Engineer: The target is a Phage-Barnase-EndoU-ColicinE5/D-RelE like nuclease 3 domain-containing protein: MVTDILPENILFEVEDVFGKKVRTTKSYWQKIKTDKHRELKFEFQDVIRTLQNPDEVNLSVRDKYIRLFFKNFERETLIVLVKYLNDHGFVVTVYQTTKAKRKGEKLWPK

The starting nanobody, numbered sequentially, is: QLQLVESGGGLVQAGGSLRLSCTASGSTIRMGWFRQGPGKEREFVASIFPDVDSTYYADSVKGRFTISRDNAKNTLYLQMNSLKSEDTAVYYCAAMSASVGSFGYDHWGKGTRVTVSS

Folding the sequences together gives this model.
């Protein structure tokens, strides 16, 4: 697992609205895109937009190290789950919905 | 260590109802139900993203099955109504943990048997 994170395998690493670097790898993104049990209509560029300019970010009610980034697009809301370890974040998964209950503590906008 | 324990399986007549439960011992970001009928491959039934209550169902169960979750009990449910003989299977609870570097359903229960008689 750790050996799969090399400069050549990194798809992106960007600062989120909290100033923390968030990344994913090319191989991990392919797993996200090919998940058969949901249809993802967005590309990784939309994930970057969501990390850098979300409409809302909430703390996960399930894991205190996970934040959910919400961004409203024309027909659906994109949700990006990021898990933080120290000062770095990793994209855990991405999905979209037309209706999303906003549960955990709102962290953004303040 | 995330553990998943299913319960609620049994024998039920066609047209009947049954509710399956799955208790998780830790946090999950996605949970789902899968099933494996006799001589068949394991197939997806339903899933939920509990932080936002977003759900998805296989076409074969839409309108008959409802996935839900009790956050206080950390328990996943599958309400199965209008059961058919084709629903006979071992039903598995599955979860995606928040482990960095893993993807998909990385934890599985042992399953609970559902038999639908005509």
């Amino acid at each position: 697992m750790v050996t799969d994170i090399l400069p050549e395998n990194i798809l992106f690493e960007v600062e989120d609205v909290f100033g923390k670097k968030v990344r994913t790898t090319k191989s991990y993104w392919q797993k996200i895109k090919t998940d058969k049990h949901r249809e993802l209509k967005f590309e990784f560029q939309d994930v970057i937009r969501t990390l850098q300019n979300p409409d809302e970010v909430n703390l996960s009610v399930r894991d205190k190290y996970i934040r959910l980034f919400f961004k409203n697009f024309e027909r659906e809301t994109l949700i990006v789950l990021v898990k933080y370890l120290n000062d770095h974040g990793f994209v855990v998964t991405v999905y979209q919905t037309t209706k999303a209950k906003r549960k955990g503590e709102k962290l953004w906008p303040k | 260590q995330l553990q998943l324990v299913e319960s609620g399986g049994g024998l039920v007549q066609a047209g009947g109802s049954l509710r399956l439960s799955c208790t998780a011992s830790g946090s999950t970001i996605r949970m789902g139900w899968f099933r494996q009928g006799p001589g068949k491959e394991r197939e997806f039934v339903a899933s939920i993203f509990p932080d936002v209550d977003s759900t998805y169902y296989a076409d074969s169960v839409k309108g008959r099955f409802t996935i839900s979750r009790d956050n206080a009990k950390n328990t996943l449910y599958l309400q199965m109504n209008s059961l058919k003989s084709e629903d006979t299977a071992v039903y598995y609870c599955a979860a995606m943990s928040a482990s960095v570097g893993s993807f998909g359903y990385d934890h599985w229960g042992k399953g609970t048997r559902v038999t639908v008689s005509s």

Analyst: All structures and binding effects here, however plausible, are predictions rather than measurements.

Engineer: What do the binder edits A98F and F103A do together?

Analyst: Predicted binding is weaker, so the start remains the reference. F98 gains packing against the target's R62 and I66, while A103 keeps target Y28 and K31 but loses I32 and D35. The missing ring may be costly, but neither edit is isolated.

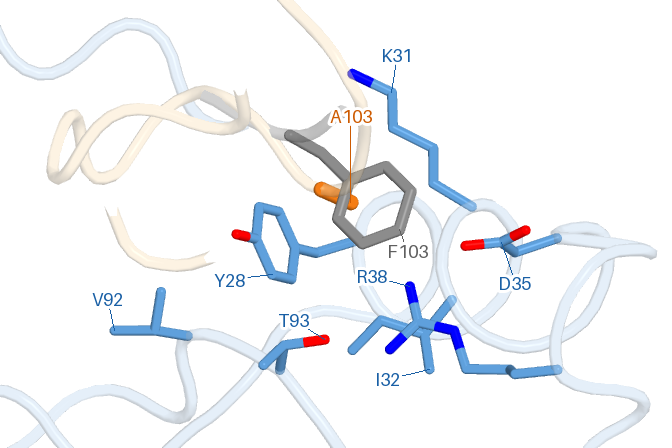
F103A beside target Y28, K31, I32 and D35, with the old side chain gray, the new one orange and target residues blue. The close-ups each come from a single predicted structure, whose polar contacts are dashed; the text goes by what most predictions agree on, which may be fewer bonds.

Engineer: And F49W with Y56L?

Analyst: This mutant is a poorer predicted binder. In the reference, F49 rests against target Y95, and Y56 against target H37. The mutant cannot be placed reliably, so what replaces those aromatic contacts is unknown.

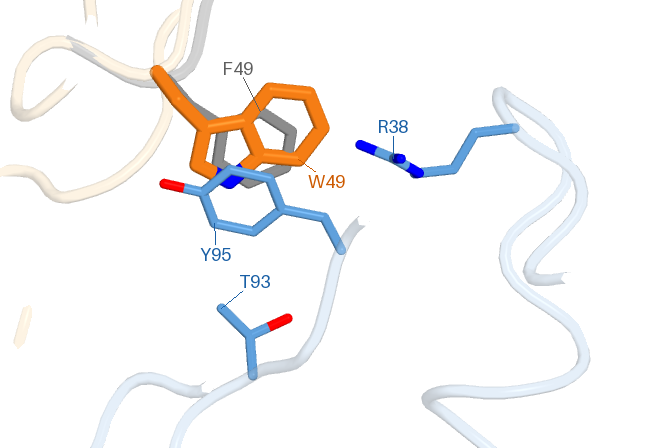
F49W with target R38, T93 and Y95.

Engineer: What about P50V with Y105H?

Analyst: The pair is computed to be favorable and joins the reference. V50 keeps the backbone hydrogen bond to target K103 and adds packing on target R62. Binder position 105 only grazes target H37 either way, so valine is the likelier contributor, though that is unproven.

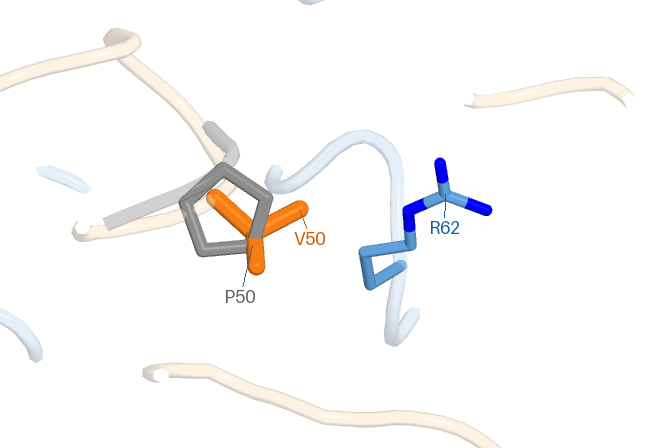
P50V with target R62.

Engineer: How do V52T and F103Y fare?

Analyst: Predicted binding is much stronger, and both carry forward. Valine lies against target F70, I79 and Y95. The similarly sized threonine keeps F70, trades I79 for A100 and offers Y95 a hydrogen bond. Y103 retains target Y28 but loses K31 and I32, and binder S102 loses its backbone bond to Y28. Threonine's hydroxyl may explain the gain, but the two effects cannot be separated.

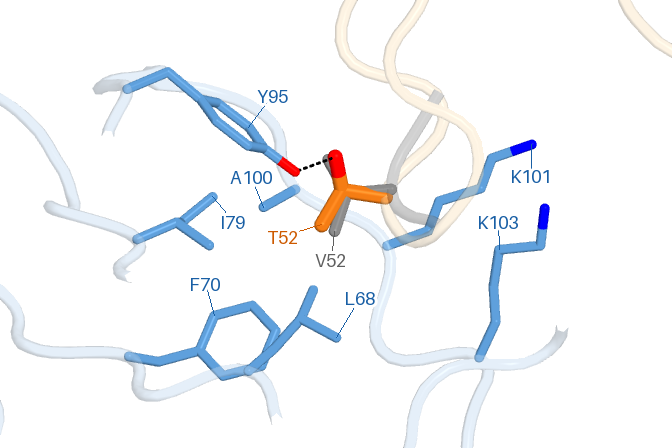
V52T with target F70, I79, Y95 and A100.

Engineer: What happens with D51M?

Analyst: It is expected to reduce affinity sharply. Aspartate hydrogen-bonds to target S60 and the backbone of target V61. Methionine still packs there but makes neither bond, suggesting that hydrophobic contact is no substitute.

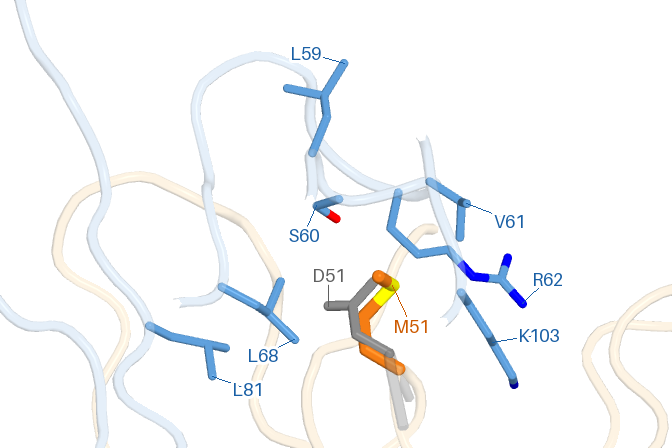
D51M with target S60, V61, L68 and K103.

Engineer: And D51N?

Analyst: Predicted binding is again much weaker. Asparagine preserves both hydrogen bonds and the packing on target S60 and L68, so these contacts don't explain it. Both replacements remove a negative charge, which may matter near the target's R62 and K103.

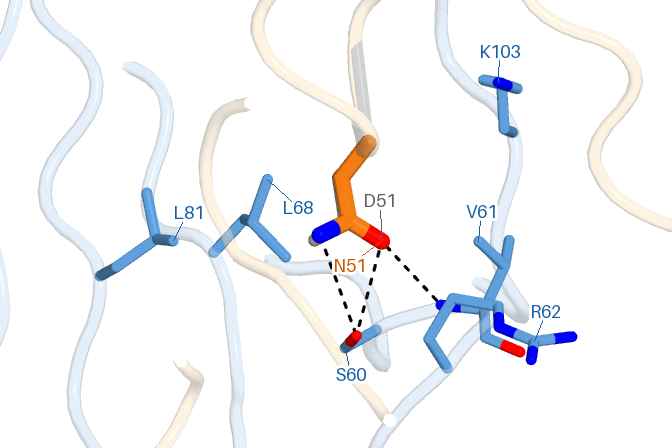
D51N with target S60, V61, R62 and K103.

Engineer: What does D53W do?

Analyst: It is expected to enhance affinity, and this mutant becomes the reference. Aspartate's salt bridges to target K101 and K103 give way to packing on K101 and R102. Binder T52 gains a backbone bond to target R102, although binder S27, V50 and N71 lose hydrogen bonds. A broad ring plausibly suits the long stems of these basic residues.

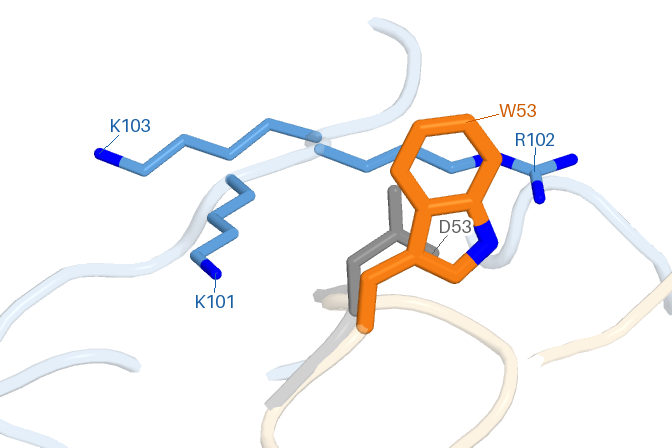
D53W with target K101, R102 and K103.

Engineer: How about R30Q?

Analyst: That is computed to be highly unfavorable. Arginine forms a salt bridge with target D35 and both hydrogen-bonds to and leans on target H37. The mutant has no dependable bound model, but a shorter, neutral glutamine could not supply that bridge.

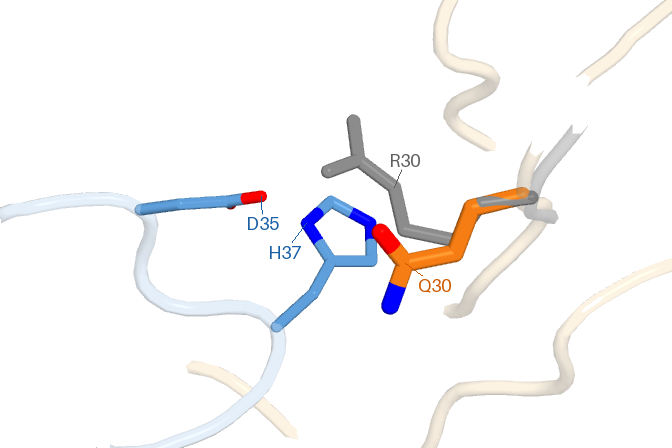
R30Q laid onto the earlier design's pose, with target D35 and H37.

Engineer: And S99R?

Analyst: Predicted binding is weaker. Either side chain merely brushes target K83. Elsewhere, binder R30 loses its hold on target H37 and sits near the like-charged target R38, so the cost may be indirect.

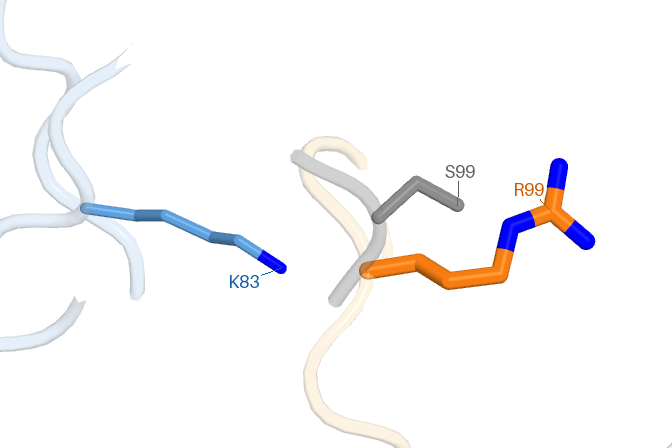
S99R with target K83.

Engineer: What comes of Y103R?

Analyst: It gives a better predicted binder, now the reference. Arginine lies against target Y28 and F90 as tyrosine does. The benefit may come through its binder neighbors: G101 gains a backbone bond to target K83 and S102 meets target L85, though A98 leaves target V92.

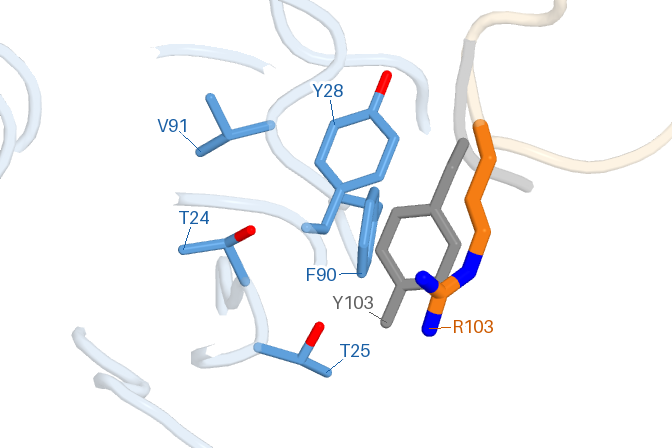
Y103R with target Y28 and F90.

Engineer: And R103N?

Analyst: This edit is expected to reduce affinity. Asparagine touches target Y28 but not F90, and those new contacts of binder G101 and S102 disappear. A longer side chain may hold this loop in a better position.

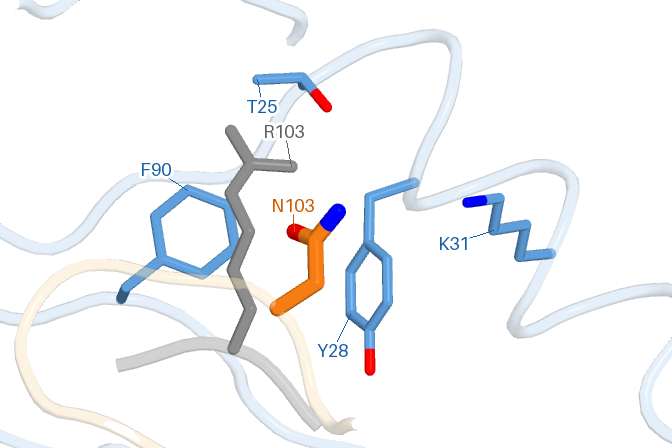
R103N with target T25, Y28, K31 and F90.

Engineer: What about G32N?

Analyst: The mutant is a far poorer predicted binder. Position 32 hardly meets target H37 before or after, but binder F34 loses target K36 and H37, and binder S47 loses its bond to the H37 backbone. Added bulk probably disturbs how this target loop sits.

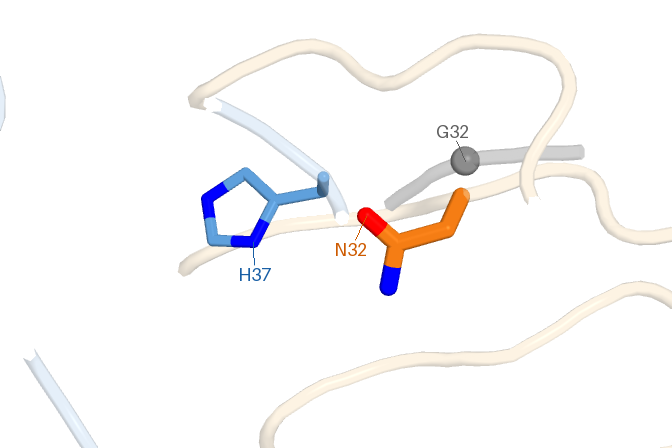
G32N with target H37.

Engineer: How does I29P fare?

Analyst: Predicted binding is far weaker. Isoleucine makes a hydrophobic contact with target I66. Proline might lose it and distort the binder's loop, but the mutant's placement is too uncertain to tell.

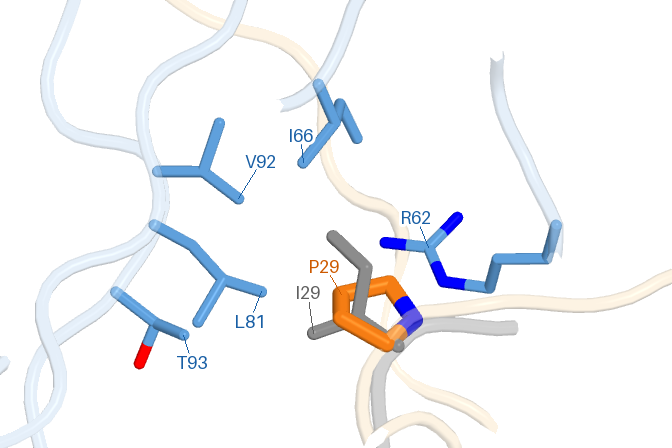
I29P with target R62, I66 and L81.

Engineer: And R30G?

Analyst: It is expected to reduce affinity greatly. No trustworthy pose emerges, but glycine has no side chain to engage target D35 or H37. Together with R30Q, this suggests that arginine's charge and reach matter.

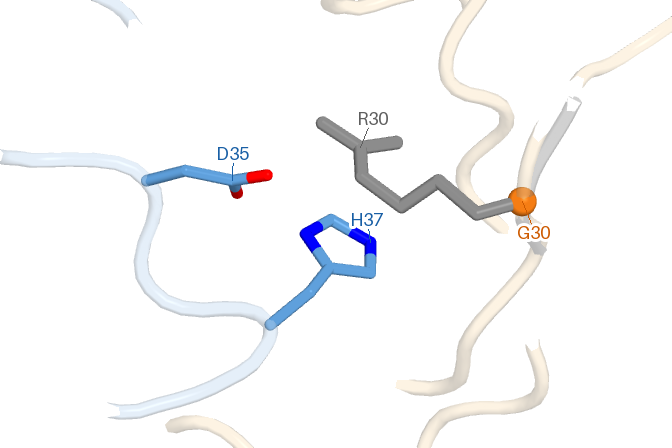
R30G laid onto the earlier design's pose, with target D35 and H37.

Engineer: What about G32I with G104D?

Analyst: The pair is computed to be strongly unfavorable. Binder I32 finds no stable partner. G104's backbone bond to target Y28 is lost, and the aspartate forms a salt bridge with target R38 while approaching the negative target D35. Binder R30 also lets go of target H37. Crowding, repulsion or both could be responsible.

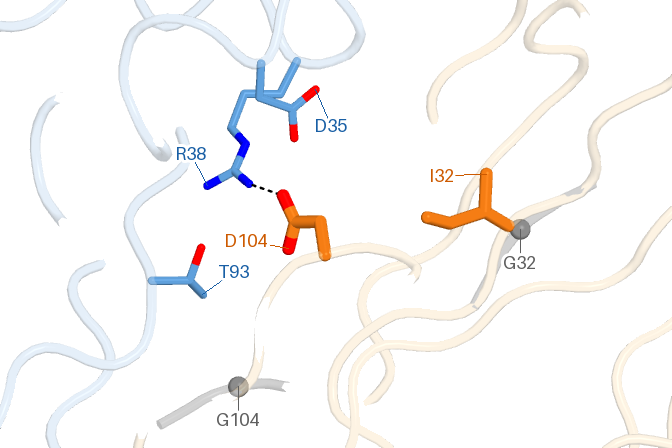
G104D and G32I with target D35, R38 and T93, the old binder laid onto the new pose.

Engineer: And R103A?

Analyst: Predicted binding is much weaker. Alanine touches target Y28 and K31 but misses F90, while binder F34 loses target K36 and binder S47 loses target H37. As with asparagine, shortening this side chain seems to shift contacts beyond its own.

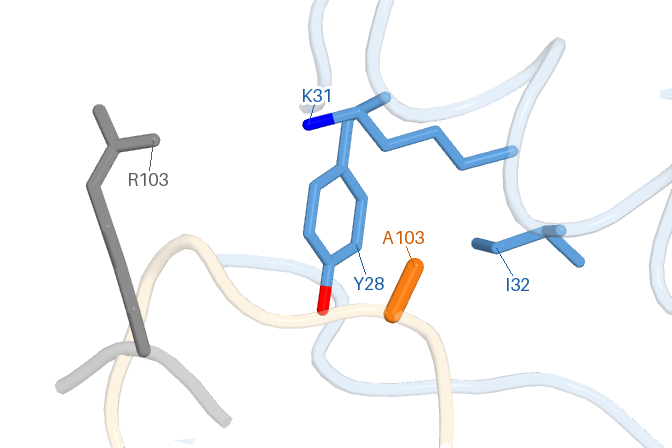
R103A with target Y28, K31 and I32, the old binder laid onto the new pose.

Engineer: Which design ranks best overall?

Analyst: The one carrying P50V, V52T, D53W, F103R and Y105H, a far better predicted binder than the start, with a confidently modelled interface: QLQLVESGGGLVQAGGSLRLSCTASGSTIRMGWFRQGPGKEREFVASIFVDTWSTYYADSVKGRFTISRDNAKNTLYLQMNSLKSEDTAVYYCAAMSASVGSRGHDHWGKGTRVTVSS

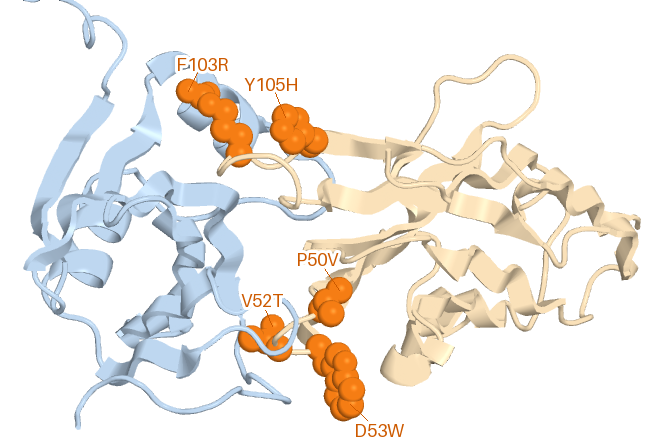
The whole final complex, target pale blue and binder pale orange, with side chains that differ from the start as orange spheres.

Engineer: So what does this target want from a binder?

Analyst: The predictions favor arginine at binder position 30 for target D35 and H37, and aspartate at 51 for target S60 and V61. They prefer tryptophan to aspartate at 53, along target K101 and R102, and a long side chain at 103, with arginine ahead of tyrosine, against target Y28 and F90. Valine at 50 against target R62 and threonine at 52 bonding to target Y95 also fit, though each is supported only as part of a pair.

They disfavor neutral replacements at binder positions 30 and 51, proline at 29, arginine at 99, short side chains at 103 and added bulk at glycine 32. With less certainty, since those edits are paired, they favor keeping the binder's F49, Y56 and G104.